Researcher: An aspartate stands out among the greasy side chains on one helix of our target, the flagellar secretion chaperone FliS from Bacillales. The binder is a nanobody, numbered sequentially along its chain.

The target sequence is MQNAIQQQYLKVQVETASPGELTLLLYQGMVKSLLLAKSQFAQGNFEAMNESLHKVRAIISELIITLNMDYPIANDLRQLYEFYNRYIAEFMIKRKESMLDDVLEFARGLAETWKKAISSLKTGEQHG

The starting nanobody is EVQLVESGGGLVQAGGSLRLSCVASGITSGFKWAAWYRQPPGNERDWVATIHKRFAFYADSVKGRFTVSRDNAKNTLYLQMNSLEPEDTATYYCWDLGNLIWGQGTLVTVSS

Predicted starting complex, target first:
Amino acid sequence: MQNAIQQQYLKVQVETASPGELTLLLYQGMVKSLLLAKSQFAQGNFEAMNESLHKVRAIISELIITLNMDYPIANDLRQLYEFYNRYIAEFMIKRKESMLDDVLEFARGLAETWKKAISSLKTGEQHG
Amino acid sequence: EVQLVESGGGLVQAGGSLRLSCVASGITSGFKWAAWYRQPPGNERDWVATIHKRFAFYADSVKGRFTVSRDNAKNTLYLQMNSLEPEDTATYYCWDLGNLIWGQGTLVTVSS
């Protein structure tokens, strides 16, 4: 069950490059742009911060578009993606720093979990 | 190794309440991103509710009746189910996205 669930999670992401590697790159891009936005927020450079956050929102939109909605887990991911996309827009208005930290933790969690899942599948495929 | 065990299912009359629990072993910081799914008899597994940090999300069919919560000190995820309807009859599964694992399920039967 656990291995099948990891395979189902990977199947909700759409390819190619391999599909898992593209998704990981998108999550890592989110983290990078959020770290930049956080630094820009601390400097009071809100114009540059908004540009960095627009990049994050564009990545989230791409993730939503590429989900395979035939799998139940995709509904969970879509809800979170849509929530955090709106949450970033809300942050741009309210400028409460803890909201930016929330989004960063979300992006880091996605990147870490996805990286582990991909590494497990590649190791198994190459050796088995 | 992380393992999830659901409990609290049973037979309940329509309009009644149940509280499901999902206890995790091997998670030292508790649930970070967790969800409840359910599988009605003869049907596919459907999303019910998700909790991530302090935010909770619900399927439209359960919004206002179900509440997801967690106690990370006890490594436990909860689903409080109120105003139960026969359509809520299903095996309920705990899902931890952080570790990509499912529990074994707990059966809820709502009689009319």

Modeller: Every structure and effect on binding I describe is computed, not measured.

Researcher: How would Phe55Leu, in the nanobody's CDR2, change the interaction?

Modeller: It is predicted to weaken it. Neither the starting design nor this variant settles into a reliable pose, so contacts cannot explain the difference. Phe55 stays.

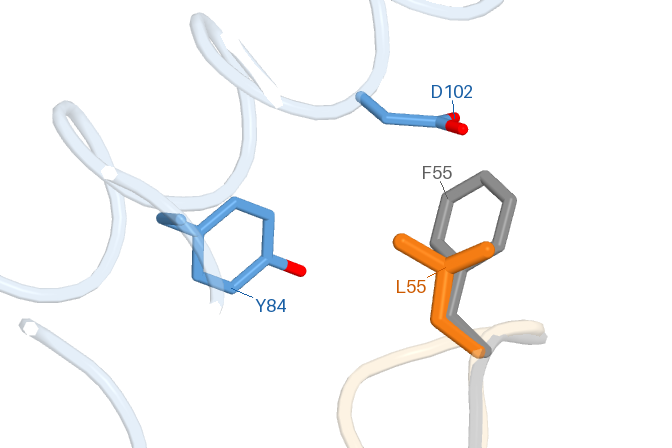
Phe55Leu near target Tyr84 and Asp102, with the old binder laid onto the new pose, the old side chain gray, the new one orange and target residues blue. Dashes in these pictures mark polar contacts in a single prediction; some don't hold up in repeat predictions, and the text doesn't count them.

Researcher: Does a variant with Lys32Asp in CDR1, Lys53Ser in CDR2 and Gly98Ser in CDR3 retain, exceed or fall short of the starting design's binding?

Modeller: It exceeds it in the prediction and becomes the best design so far. A credible pose appears, with Ser53 brushing the target's Tyr84 and Asp102, and the backbone of Ser98 hydrogen-bonding to its Lys116. Asp32 has no consistent partner. The mutations arrive together, so none can take the credit alone.

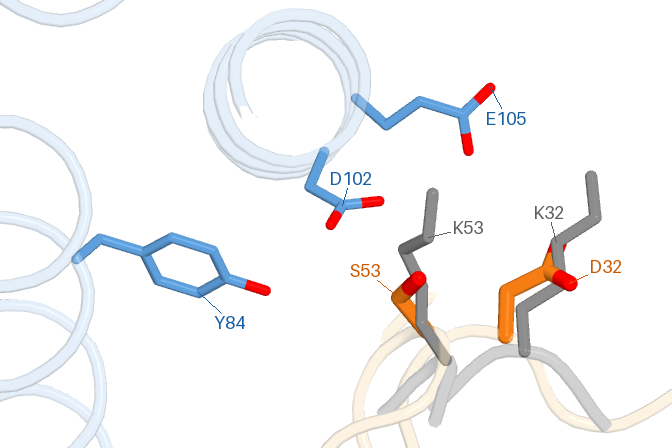
Lys53Ser and Lys32Asp, with target Tyr84, Asp102 and Glu105.

Researcher: Is binding preserved, improved or reduced following His52Met in CDR2?

Modeller: Sharply reduced, the model says. His52 rests against the target's Leu80, Tyr84 and Phe106 and hydrogen-bonds to Tyr84. With methionine the pose becomes uncertain. The site probably suits a flat ring with a polar edge, and methionine offers neither. His52 stays.

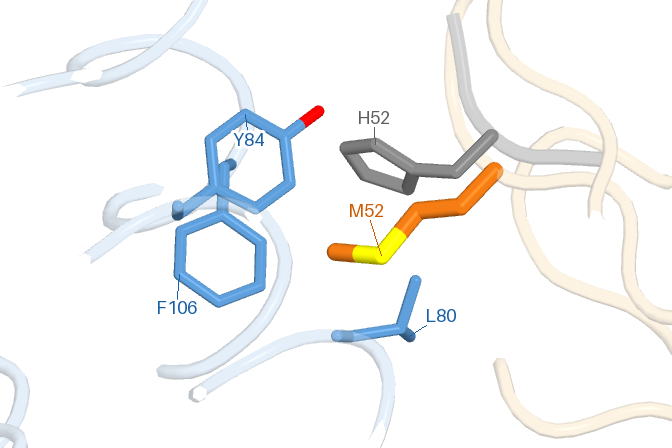
His52Met, with target Leu80, Tyr84 and Phe106.

Researcher: After Phe57His, also in CDR2, does the nanobody bind more or less avidly?

Modeller: Less avidly, by prediction. Phe57 covers the target's Leu80 and Phe83, and the variant has no dependable pose. Histidine is smaller and more polar, which likely suits this oily patch less well. Phe57 stays.

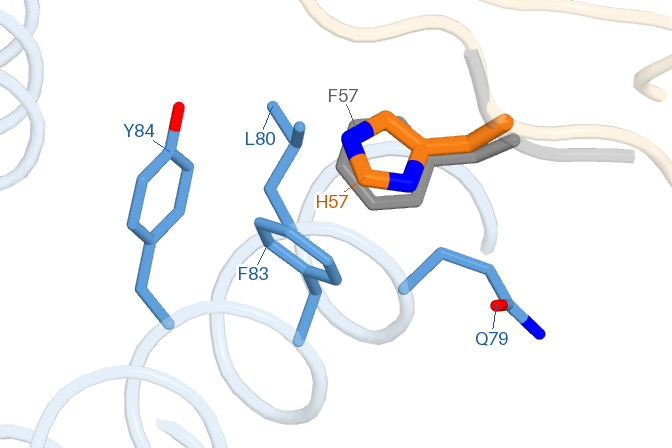
Phe57His, with target Gln79, Leu80, Phe83 and Tyr84.

Researcher: What would Leu100Arg in CDR3 do to the interaction?

Modeller: It would be expected to weaken it greatly. Leu100 lies against the target's Lys11, Thr113 and Ala117, whereas the arginine variant cannot be placed reliably. A long, positively charged side chain plausibly fits badly on a small nonpolar surface near a lysine. Leu100 stays.

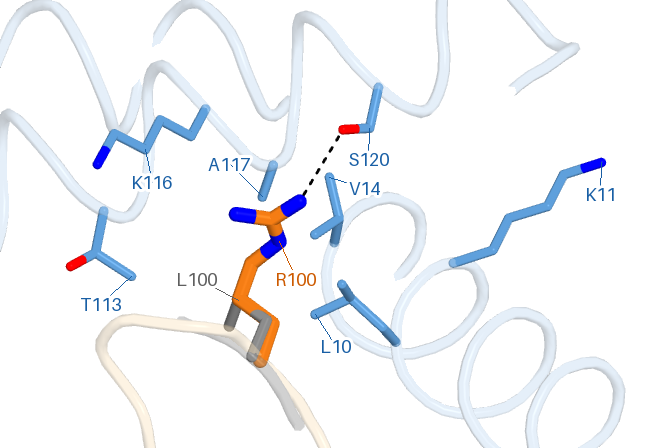
Leu100Arg, with target residues including Lys11, Thr113 and Ala117.

Researcher: How does Ala35Leu in CDR1, with Ile101Asn in CDR3, compare with the best design so far?

Modeller: Its predicted binding falls short. Ala35 only grazes the target's Asp76, and Ile101 its Gln7, yet the variant loses its clear pose. Such light contacts explain little, and either mutation could be responsible. Neither is kept.

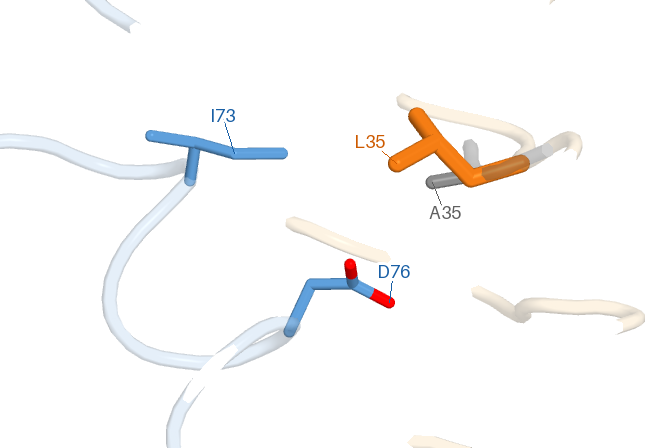
Ala35Leu, with target Ile73 and Asp76.

Researcher: Does Trp33His in CDR1 preserve, improve or reduce binding?

Modeller: It improves predicted binding and is carried forward. Trp33 spreads across the target's Leu77, Leu80, Leu110 and Thr113. His33 keeps only Leu80 from that group, but sits against Asp76 and hydrogen-bonds to it. An aspartate is costly to bury without a polar partner, so that bond may outweigh the lost hydrophobic contact.

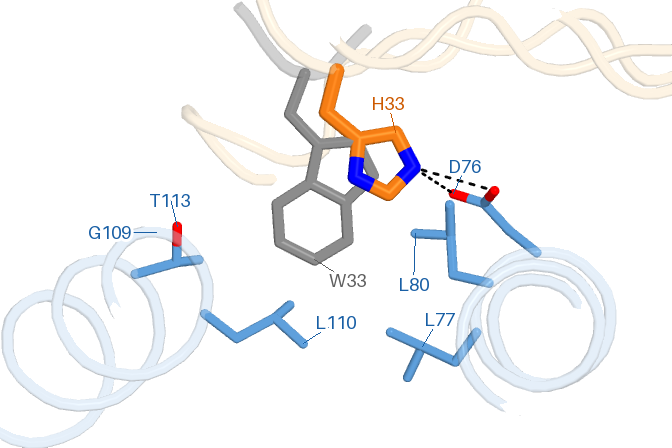
Trp33His, with target residues including Asp76, Leu77, Leu80 and Leu110.

Researcher: With Phe55Ala, is binding tighter or looser?

Modeller: Much looser, the model suggests. In the best design so far, Phe55 nestles among the target's Phe83, Tyr84, Tyr87 and Asp102. Alanine leaves no trustworthy pose, presumably because a methyl group cannot replace a ring in that aromatic cluster. Phe55 stays.

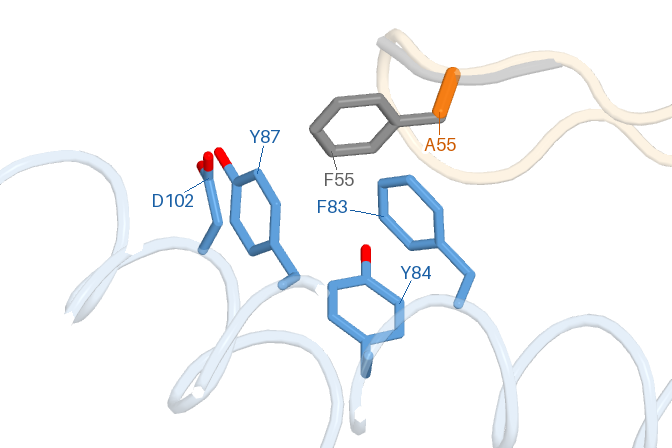
Phe55Ala, with the variant laid onto the earlier design's pose beside target Phe83, Tyr84, Tyr87 and Asp102.

Researcher: How would Leu100His and Ile101Leu together change the interaction?

Modeller: They are predicted to weaken it greatly. Leu100 currently meets the target's Val14, Thr113 and Ala117, while His100 meets Leu10 instead. Ile101's contact with Gln7 gives way to a faint one between Leu101 and Gln6. The nanobody's Leu97 picks up Thr113, evidently without compensating. As with arginine, a more polar residue at 100 may be the trouble, but this pair cannot prove it. Both are dropped.

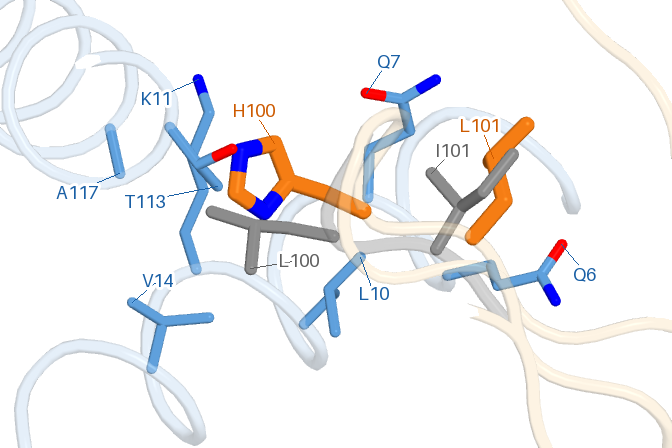
Leu100His and Ile101Leu, with target residues including Gln6, Gln7, Leu10, Val14, Thr113 and Ala117.

Researcher: Does Leu97Ser in CDR3 match, exceed or fall short of the best design so far?

Modeller: It exceeds it in computed binding and is kept. Leu97 leans on the target's Trp114, whereas Ser97 hydrogen-bonds to Asp76. The backbone of the nanobody's Ser98 also gains a hydrogen bond to Thr113, although Leu100 loses Ala117. Once again, giving the aspartate a polar partner seems worth some hydrophobic contact.

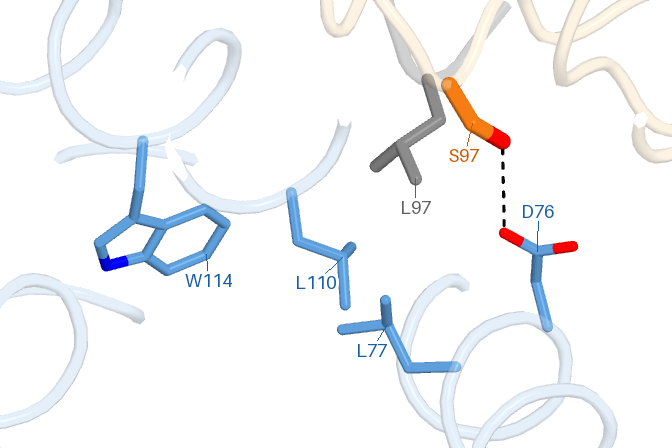
Leu97Ser, with target Asp76, Leu77, Leu110 and Trp114.

Researcher: What happens to binding following Arg54Phe in CDR2 and Trp95Phe at the base of CDR3?

Modeller: It is greatly reduced in the prediction. Arg54 forms a salt bridge with the target's Asp102 and a hydrogen bond with Tyr87, while Phe54 makes no lasting contact. Phe95 touches Ile73 as tryptophan does, and the nanobody's Thr50 gains contact with Asp76. Losing the arginine's bonds is the likelier cause, though it is not isolated. Neither mutation is kept.

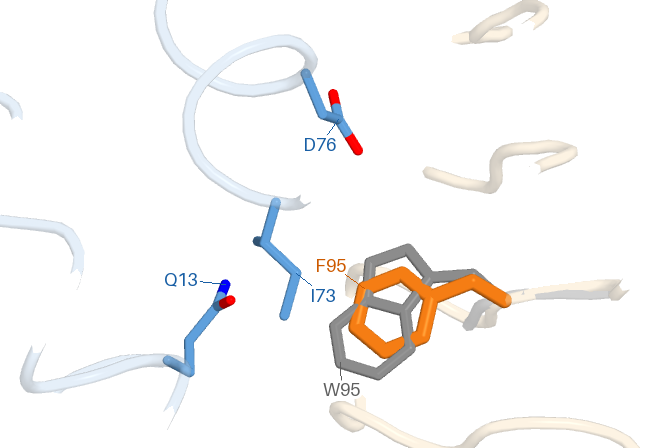
Trp95Phe, with target Gln13, Ile73 and Asp76.

Researcher: After Ala56Leu in CDR2 and Trp95Met, does the nanobody bind more or less avidly?

Modeller: More avidly, the prediction says, so both are carried forward. Position 56 has no regular target contact with either residue, and Met95 keeps tryptophan's contact with Ile73. The nanobody's Thr50 gains contact with Asp76, and its framework Tyr37 loses a hydrogen bond to the backbone of Pro72. The Thr50 contact also appears in the previous variant, so the contacts give no clear reason for the gain.

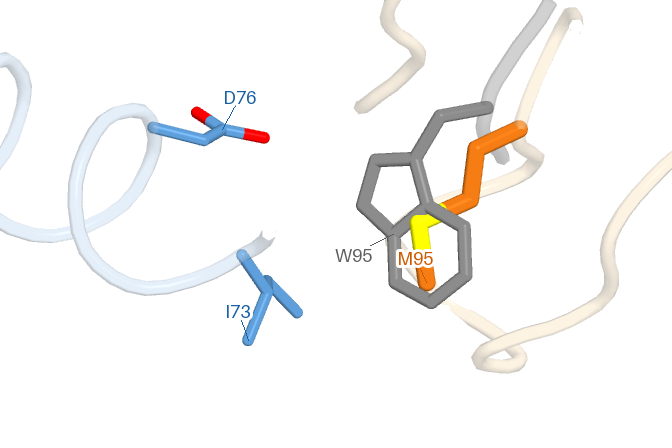
Trp95Met, with target Ile73 and Asp76.

Researcher: How would the reversion Ser98Gly change the interaction?

Modeller: It likely wouldn't change it, going by the prediction. Both residues hydrogen-bond to the target's Thr113 through the backbone, which needs no side chain. The best design so far keeps Ser98.

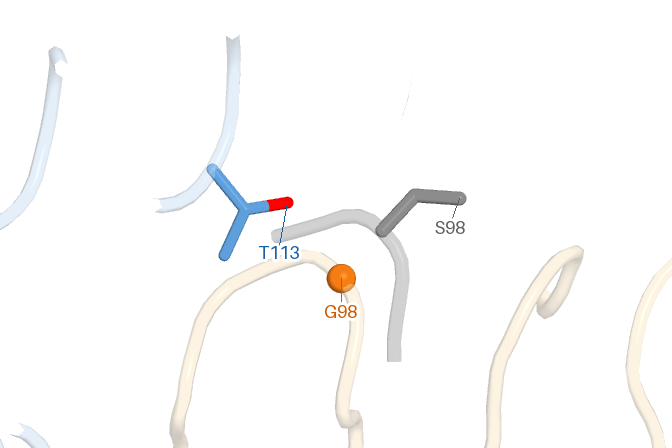
Ser98Gly, with target Thr113.

Researcher: Does Phe55Ile retain, exceed or fall short of the current binding?

Modeller: It is predicted to fall far short. Phe55 now engages the target's Phe83, Tyr84 and Tyr87, but isoleucine reaches only Phe83. The framework's Arg45 also loses contact with the target's Pro72. With leucine and alanine faring poorly too, this position seems to need a broad ring rather than just hydrophobicity. Phe55 stays.

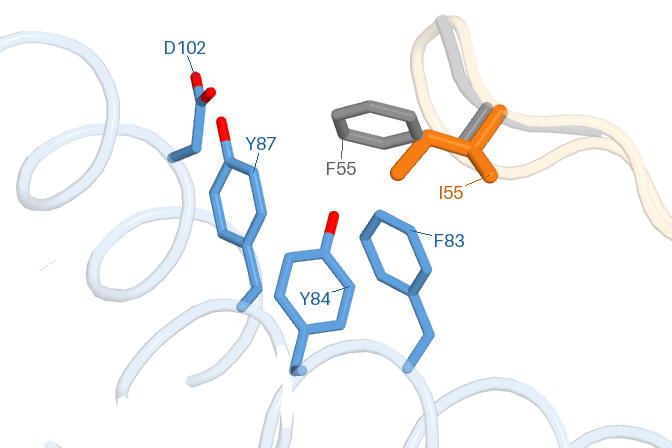
Phe55Ile, with target Phe83, Tyr84, Tyr87 and Asp102.

Researcher: Is binding preserved, improved or reduced following the reversion Asp32Lys?

Modeller: Preserved, as modelled. Asp32 has no stable partner, while Lys32 forms a salt bridge with the target's Glu105, and the nanobody's Arg45 loses Pro72. The changes may cancel, or the bridge may be worth little if water competes for it. Asp32 stays.

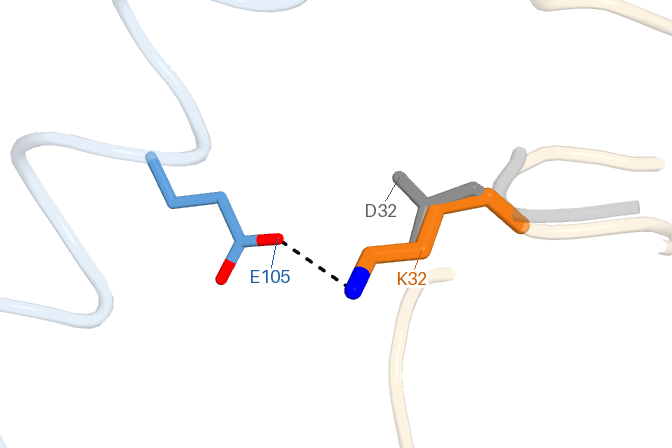
Asp32Lys, with target Glu105.

Researcher: With Ser98Gln and Asn99Tyr in CDR3, does the nanobody hold on more or less tightly?

Modeller: Less tightly, by prediction. Gln98 keeps the backbone bond to the target's Thr113, but Asn99's hydrogen bond to Lys116 disappears, and Tyr99 finds no regular partner. That points to position 99, without clearing the glutamine. Both are dropped.

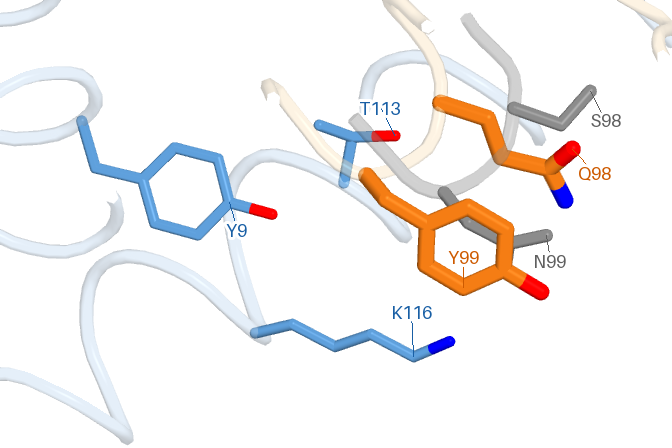
Ser98Gln and Asn99Tyr, with target Tyr9, Thr113 and Lys116.

Researcher: Which design is best overall?

Modeller: The one carrying Lys32Asp, Trp33His, Lys53Ser, Ala56Leu, Trp95Met, Leu97Ser and Gly98Ser. It is predicted to bind far better than the starting design, with a well-defined interface.

Its sequence is EVQLVESGGGLVQAGGSLRLSCVASGITSGFDHAAWYRQPPGNERDWVATIHSRFLFYADSVKGRFTVSRDNAKNTLYLQMNSLEPEDTATYYCMDSSNLIWGQGTLVTVSS

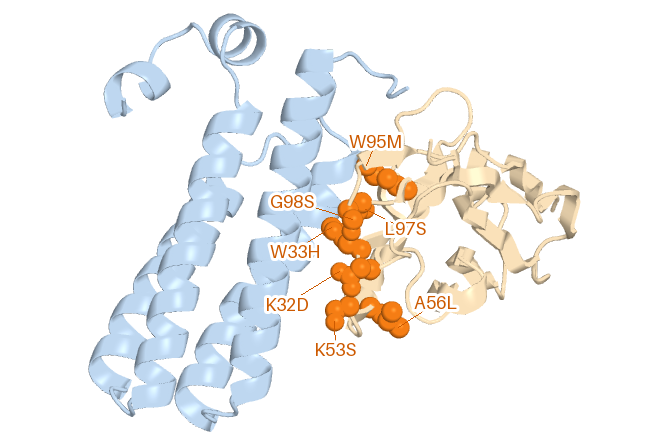
The final complex, with the target pale blue, the nanobody pale orange and side chains that differ from the start as orange spheres.

Researcher: So what does this target want from a binder?

Modeller: The predictions favor compact hydrogen-bond donors around the target's Asp76, supplied here by the nanobody's His33, Thr50 and Ser97. At 33 and 97, these do better than larger hydrophobic residues.

On the target's Leu80, Phe83, Tyr84, Tyr87 and Phe106, they favor rings from CDR2: phenylalanine at 55 and 57, and histidine at 52, where it can also hydrogen-bond. Beside these, Arg54 pairs with the target's Asp102.

In CDR3, they favor leucine at 100 against the target's Thr113, and probably asparagine at 99 for its Lys116. Position 98 contributes through its backbone, and 32 tolerates either charge. The nanobody's Met95 and framework Tyr37, Arg45 and Trp47 cover the target's stretch from Pro72 to Gln79, though the framework contacts are untested by mutation.

The predictions argue against replacing the CDR2 rings, putting a positive charge at 100, or trading the polar contacts at 54 and 99 for aromatic bulk.